The target was acyl-ACP--UDP-N-acetylglucosamine O-acyltransferase: MPTIHPSAIVSPEAELAEDVSVGPFSVIEGPVKIAAGVKIGGHAWISGRTSIGEGCNIGWGAIIGADPQDLSFDPSCTSGVVIGPRNTLREYVTVHRGSKSGHDTVMGEGNFLMTGAHLAHDVKLGDGNILANNVLLAGHVTVGNKAFLGGAVGVHQFVRIGDLAMVQGLTAVSQDMPPYCMAYGINTVAGLNSVGLKRAGFSIEERTAIKRAYQLLFKSGKRREDALEEAAQTEWPTVAMKLIEAIKSPSKKGVMSP

The starting binder was a nanobody: QVQLVETGGGLVQAGGSLRLSCVASGGVDIIITTGWFRQAPGKERDFVAGIDNILGSTYYQDSVKGRFTISRDNAKNTVYLQMNSLKPEDTAVYYCKADAIDGGRVFGLYEVWGRGTLVTVSS

The two are predicted to dock like this:
Amino acid sequence: MPTIHPSAIVSPEAELAEDVSVGPFSVIEGPVKIAAGVKIGGHAWISGRTSIGEGCNIGWGAIIGADPQDLSFDPSCTSGVVIGPRNTLREYVTVHRGSKSGHDTVMGEGNFLMTGAHLAHDVKLGDGNILANNVLLAGHVTVGNKAFLGGAVGVHQFVRIGDLAMVQGLTAVSQDMPPYCMAYGINTVAGLNSVGLKRAGFSIEERTAIKRAYQLLFKSGKRREDALEEAAQTEWPTVAMKLIEAIKSPSKKGVMSP
Amino acid sequence: QVQLVETGGGLVQAGGSLRLSCVASGGVDIIITTGWFRQAPGKERDFVAGIDNILGSTYYQDSVKGRFTISRDNAKNTVYLQMNSLKPEDTAVYYCKADAIDGGRVFGLYEVWGRGTLVTVSS
């Protein structure tokens, strides 16, 4: 039986697994589905077609499934939020539903979102990411896996953030963030996230190849197209190709550089 | 990267039925959501039905509720769209879409589309 505080309001359309807990003054509205082991704090608001995977922790004051803030949004839209297992959403985290029918805001598993973090409509957040306090992801932002976004990082709409990116607090991000790199200031690549690569289990050979790709793409002094042409004449391990492809691939926002 | 292939389209009389299949292949990626969209000639691509892999939650555009059923067979990596009581206005190319996580790809989480399958409903 779910443990529902007497002051909570839970819609009869909602489906809560047996060991779900719901704190005081929380509202679960509409056809929300909540898997086993989920703990929901007080004053939370979870609405609409929202799926929350096993073992998530939802903090006090969290809002999940609210409408996009876009002034032109059509509320009759059948979009939702899909949250995988074992995510932690701390106090006042906000996750808005997708902006068009059939399009959802999605996060994978094992993410840690600190107090006040925001996922706008149509954000795609992968696995194992850490979003520190008040990180703001605008619409259609994608974040790969195991990225770290420092406090108050702001990410412009349609920006793509690569795997194992490490973004210093207060960084403004309006261009794509390549994988494996560190960034600070305004769209400024500061180097490789060498510590993160080692902790993620990359071999010495893999890390060396990534460093060589980084040096070619960012530290050689070559024009981007010349660096990419040179990269194409070398065989790279798959992991290093991620960095090369991030620079090569078409980008709506462009890719940041040193 | 996951590739999606739609099958099962064809010509059918109004009132008839078709079952579309969306088969996912081509990697170790994890599919989070799958949806069906359709595009009639000269129209924008419209949402039809969706399903998630987390809880199996389904949802439908109002115009197809009660007539179409989306379902998933995880063993076959296949999502189906059972279309009953078909109407001429259901005539469209039907596309499968997925959100997937790829630990080996540049940006991890991505959206992918199939190439579509034509459904024609004669009056």

Residues are numbered sequentially along each chain, without an antibody numbering scheme. All structures and binding effects described here were predicted by computer, and none was measured.

The site ran across a series of target strands and loops. The nanobody's CDR2 lay against Lys33, Arg49, Ser51 and Val82, and its CDR1 against Val82 and Val106. Its framework phenylalanines, Phe37 and Phe47, covered the target's Ser101–His103 loop, while CDR3 stretched past Lys124 and the Arg160–Gly162 loop to the helical residues Lys242 and Ala246. Each mutant was made from the running best, initially this design, and compared with it.

Glu111Gln, in CDR3, was predicted to impair binding severely. The glutamate had only grazed the target's His103, yet with glutamine the complex could not be modelled reliably. Since the side chains are nearly the same shape, the negative charge may have mattered, although so light a contact hardly explains the loss.

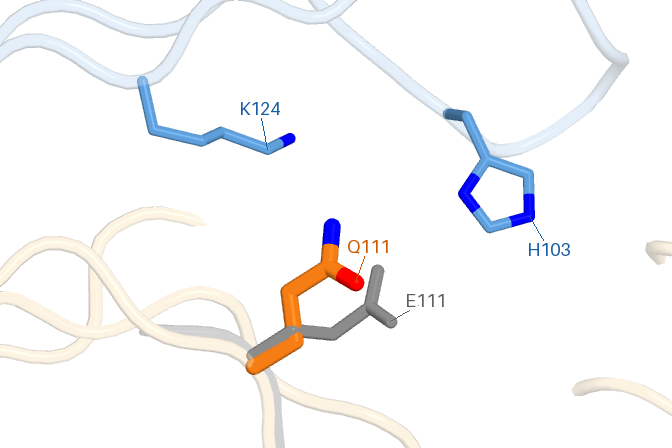
Glu111Gln near the target's His103 and Lys124, with the old side chain gray, the new one orange and target residues blue. Throughout, dashed lines are the polar contacts of just the one model drawn; only those that persist from model to model count as bonds in the text.

Phe107Glu, also in CDR3, left predicted binding essentially unchanged. The ring had packed against the target's Arg160, Ile161, Gly162 and Ala246, whereas the glutamate found no lasting partner. That packing was apparently dispensable in the starting design, and the phenylalanine stayed.

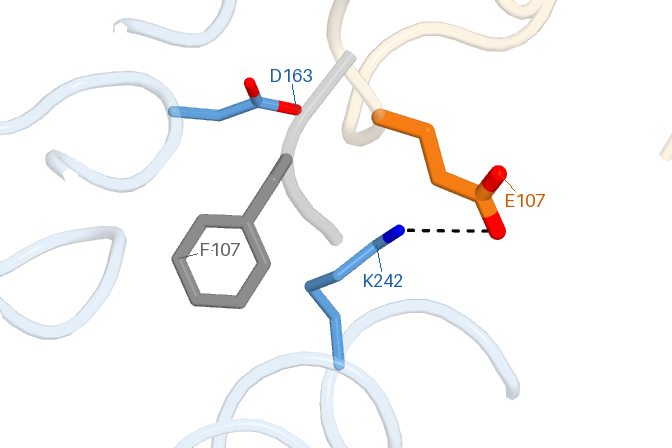
Phe107Glu with the target's Asp163 and Lys242.

The CDR2 mutation Tyr59Asn was predicted to impair binding badly. The tyrosine had lain against the target's Arg49 and hydrogen-bonded to both Arg49 and Asp104; the mutant had no dependable pose. Asparagine can form hydrogen bonds too, but probably lacked the reach and the flat surface needed here.

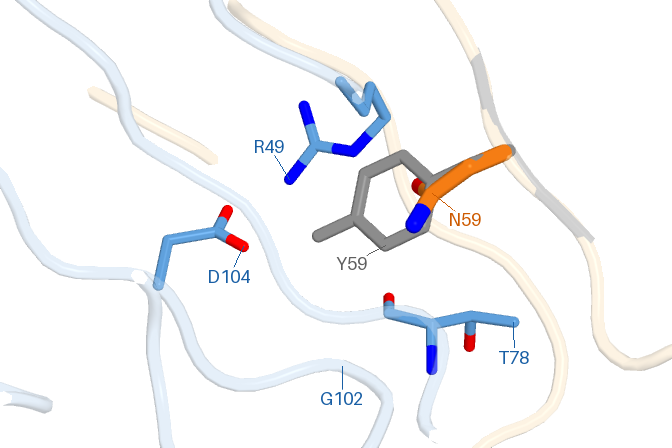
Tyr59Asn with the target's Arg49, Thr78, Gly102 and Asp104.

With Leu55Lys, also in CDR2, predicted binding fell sharply. Leucine had packed on the target's Lys33, Ala35 and Ser51, and the lysine version could not be placed with confidence. A positive charge beside Lys33 was plausibly a poor substitute for a nonpolar contact.

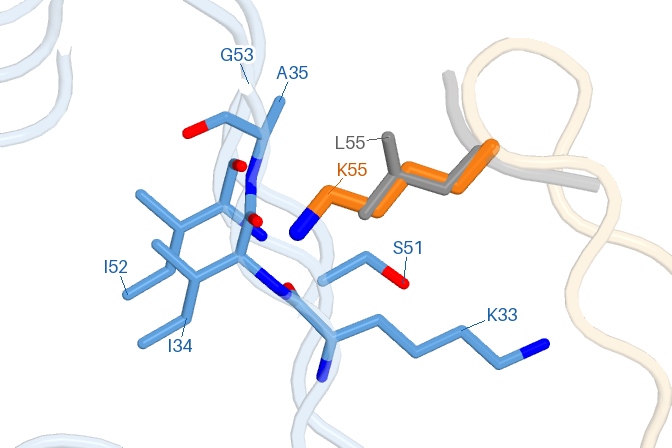
Leu55Lys with the target's Lys33, Ala35 and Ser51.

Gly108Asp, in CDR3, was predicted to impair binding. The glycine had just brushed the target's Gly144 and Asp163, and the mutant's position on the target was uncertain. Repulsion from Asp163 was one possible cause, and lack of room another.

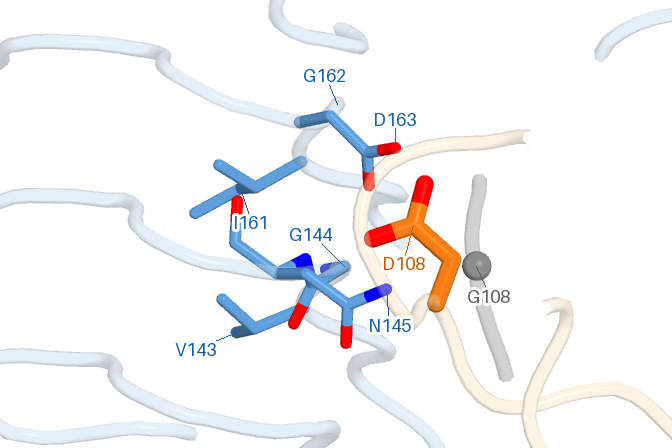
Gly108Asp with the target's Gly144, Asn145 and Asp163.

The opposite charge, Gly108Arg, brought a large predicted loss of binding, again without a trustworthy pose. With both charges disfavored, repulsion alone could not be the explanation. More likely the loop passed too close to the target for a side chain, or needed a backbone conformation that glycine adopts easily.

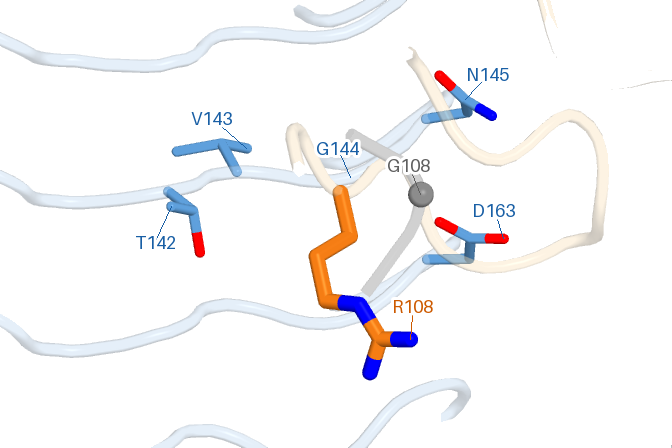
Gly108Arg with the target's Thr142, Gly144 and Asp163.

Asp99Ser, in CDR3, was predicted to impair binding greatly. The aspartate had formed a salt bridge with the target's Lys124, and no convincing complex emerged with serine. A short, neutral side chain presumably offered that lysine too little.

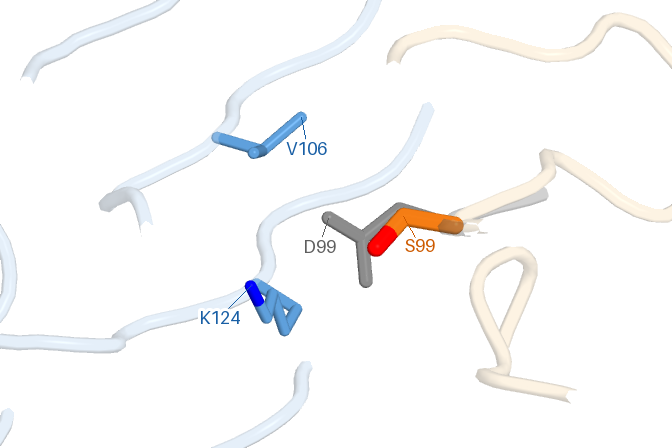
Asp99Ser with the target's Val106 and Lys124.

Leu55Val was predicted to improve binding markedly, and became the running best. Valine kept the leucine's packing on the target's Lys33, Ala35 and Ser51, and its backbone gained a hydrogen bond to Lys33. Elsewhere, the binder's Ser57 stopped packing on Lys33 and its Phe107 left Ala246. Taken with the lysine mutant, this suggested that a compact nonpolar residue let CDR2 settle closer to the target.

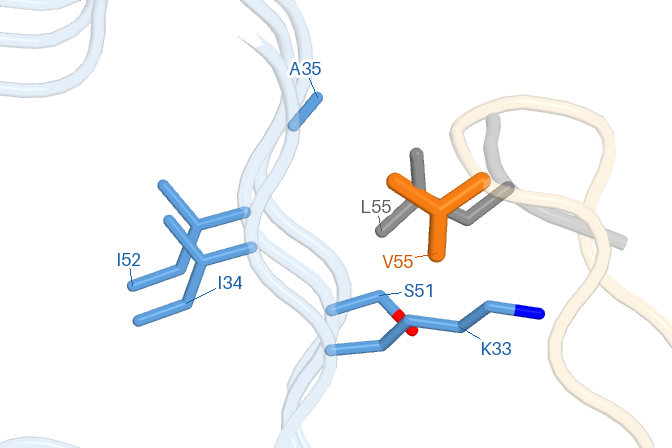
Leu55Val with the target's Lys33, Ala35 and Ser51.

Next door, Ile54Arg was predicted to impair binding heavily. Isoleucine had rested on the target's Val82 and Gly84, and the arginine mutant gave no reliable arrangement. A long, charged side chain probably suited this small nonpolar patch poorly.

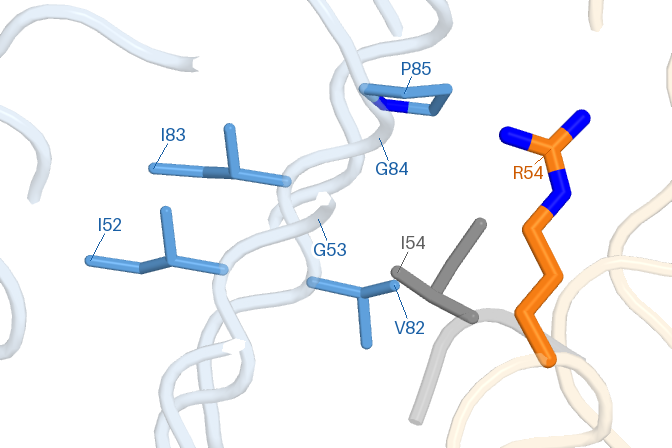
Ile54Arg with the target's Val82, Gly84 and Pro85.

Phe107Tyr was predicted to improve binding and was carried forward. In the running best, the phenylalanine no longer held a steady contact, whereas tyrosine packed on the target's Arg160, Ile161 and Gly162. No hydrogen bond was seen for the hydroxyl, though it may have made the ring more comfortable beside a partly polar loop. Given the neutral glutamate result, this position seemed to offer an optional gain.

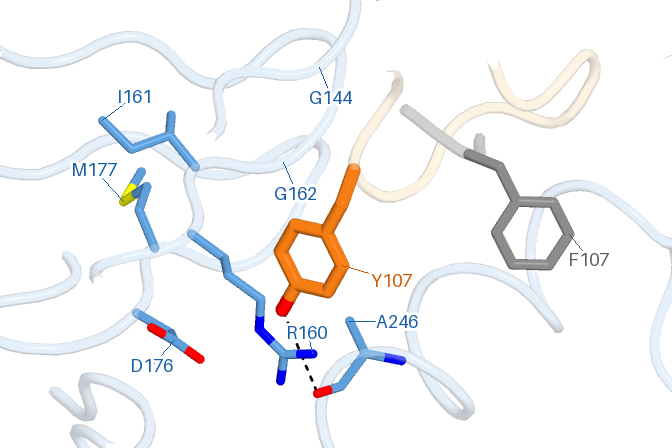
Phe107Tyr with the target's Arg160, Ile161, Gly162 and Ala246.

A steep drop in predicted binding followed Asp52Ile, in CDR2. The aspartate had hydrogen-bonded to the target's Ser51 while touching Val82; with isoleucine, the docking was uncertain. A hydrocarbon side chain might suit Val82, but it cannot accept the serine's hydrogen bond, which was probably the greater need.

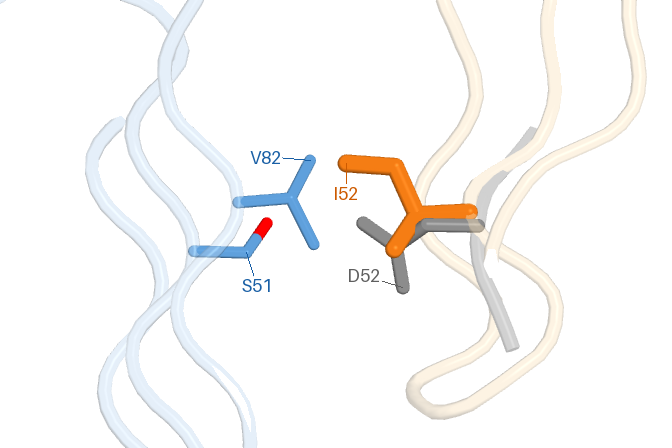
Asp52Ile with the target's Ser51 and Val82.

Leu109Phe, in CDR3, made no appreciable difference to predicted binding and was not kept. Leucine had packed on the target's Lys124, and the ring reached Val106 and Leu125 as well. Covering more surface was evidently not enough.

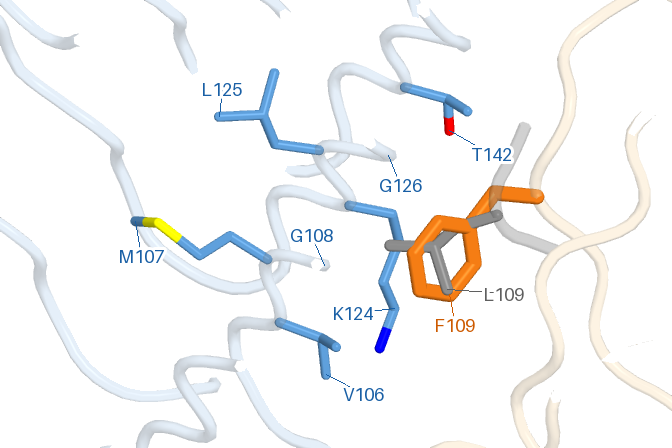
Leu109Phe with the target's Val106, Lys124 and Leu125.

Asp99Tyr was predicted to impair binding. The tyrosine hydrogen-bonded to the target's His103 and packed on Val106 and Lys124, but gave up the salt bridge to that lysine. Both neutral replacements had thus fared worse than aspartate, suggesting that its charge was worth more than these new contacts.

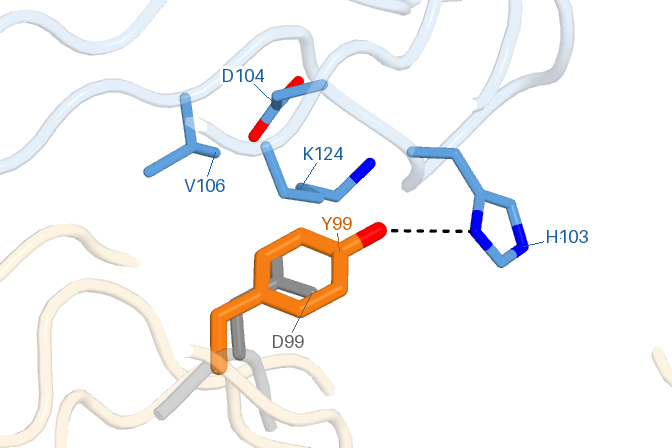
Asp99Tyr with the target's His103, Val106 and Lys124.

Predicted binding stayed about level with Asp102His, in CDR3, so the aspartate remained. It had only skimmed the target's Asn145, and histidine made no persistent contact. The binder's Val106 also lost touch with the target's Ala246, at no apparent cost.

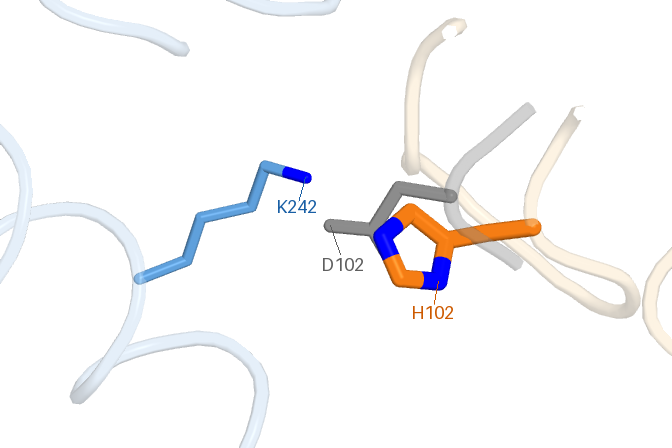
Asp102His with the target's Lys242.

Leu109Tyr was predicted to improve binding, and joined the running best. Like leucine, tyrosine packed on the target's Lys124. The binder's Ile32 gained a contact with Val82, while its Asp99 lost the salt bridge to Lys124, so that bridge was not indispensable in every setting. The phenylalanine result pointed to the hydroxyl as the useful feature, but the contacts did not show why.

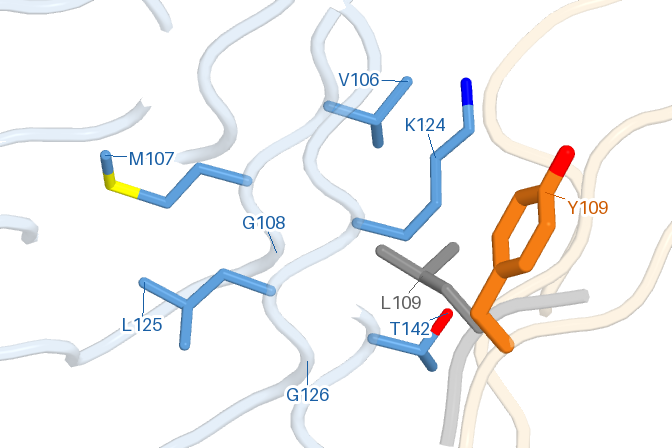
Leu109Tyr with the target's Val106, Lys124 and Gly126.

Ile101Arg, in CDR3, was predicted to improve binding and was also retained. Isoleucine had merely packed on the target's Gly126, whereas arginine formed a salt bridge with Asp127 and a hydrogen bond with Asn145. Its length and charge probably let it use polar partners that isoleucine could not. The binder's Asp99 regained its bridge to Lys124, though it now sat near the like-charged Asp104. The binder's Val55 and Val106 lost their packing on Ala35 and Ala246, respectively.

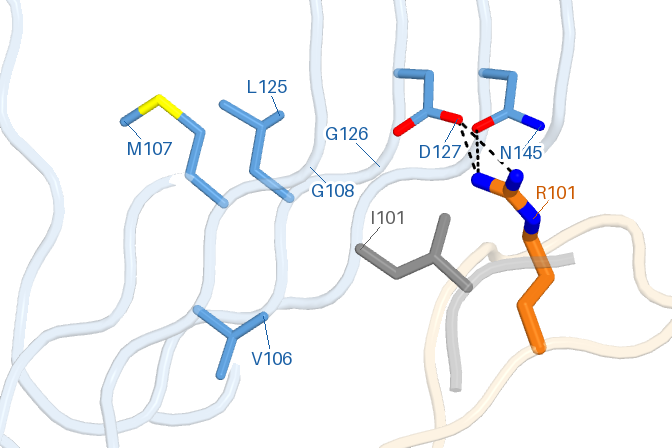
Ile101Arg with the target's Gly126, Asp127 and Asn145.

Ile30Asn, in CDR1, was predicted to impair binding. Neither side chain touched the target steadily, so the effect was presumably indirect, perhaps through the shape of the loop. The binder's Ile32 came off Val82 and its Asp99 shifted, while its Arg101 and Val106 gained some packing. These mixed changes gave no clear explanation.

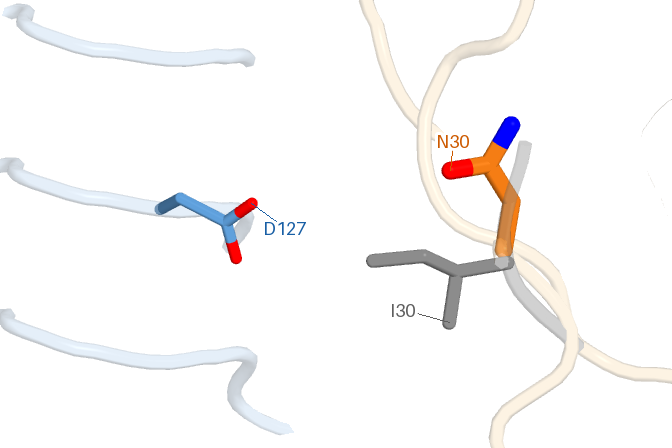
Ile30Asn with the target's Asp127.

The best design overall was therefore Leu55Val/Ile101Arg/Phe107Tyr/Leu109Tyr, with a confidently modelled interface and much better predicted binding than the start: QVQLVETGGGLVQAGGSLRLSCVASGGVDIIITTGWFRQAPGKERDFVAGIDNIVGSTYYQDSVKGRFTISRDNAKNTVYLQMNSLKPEDTAVYYCKADARDGGRVYGYYEVWGRGTLVTVSS

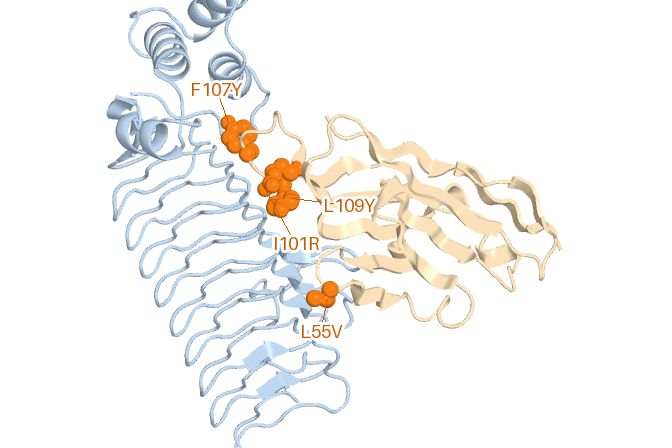
The final complex, with the target pale blue, the binder pale orange and the side chains that differ from the start as orange spheres.

For this target, the predictions favor a CDR2 with compact nonpolar residues, Val55 against the target's Lys33 and Ser51 and Ile54 against Val82 and Gly84. Beside them they favor Asp52 to hydrogen-bond with Ser51, and Tyr59 to reach Arg49 and Asp104. In CDR3 they favor complementary charges, Asp99 facing the target's Lys124 and Arg101 facing Asp127 and Asn145, along with Glu111, which hydrogen-bonded to His103 in the final model. Tyrosine is preferred at binder position 107, on the target's Arg160–Gly162 loop, and at 109, over its Val106 and Lys124. The framework phenylalanines also contribute contacts, but were never varied.

The predictions argue against long positive side chains at binder positions 54 and 55, against replacing Gly108 with a charged residue, and against removing the acids at 52, 99 and 111 or the ring at 59. They also favor keeping Ile30, even though it makes no steady contact with the target.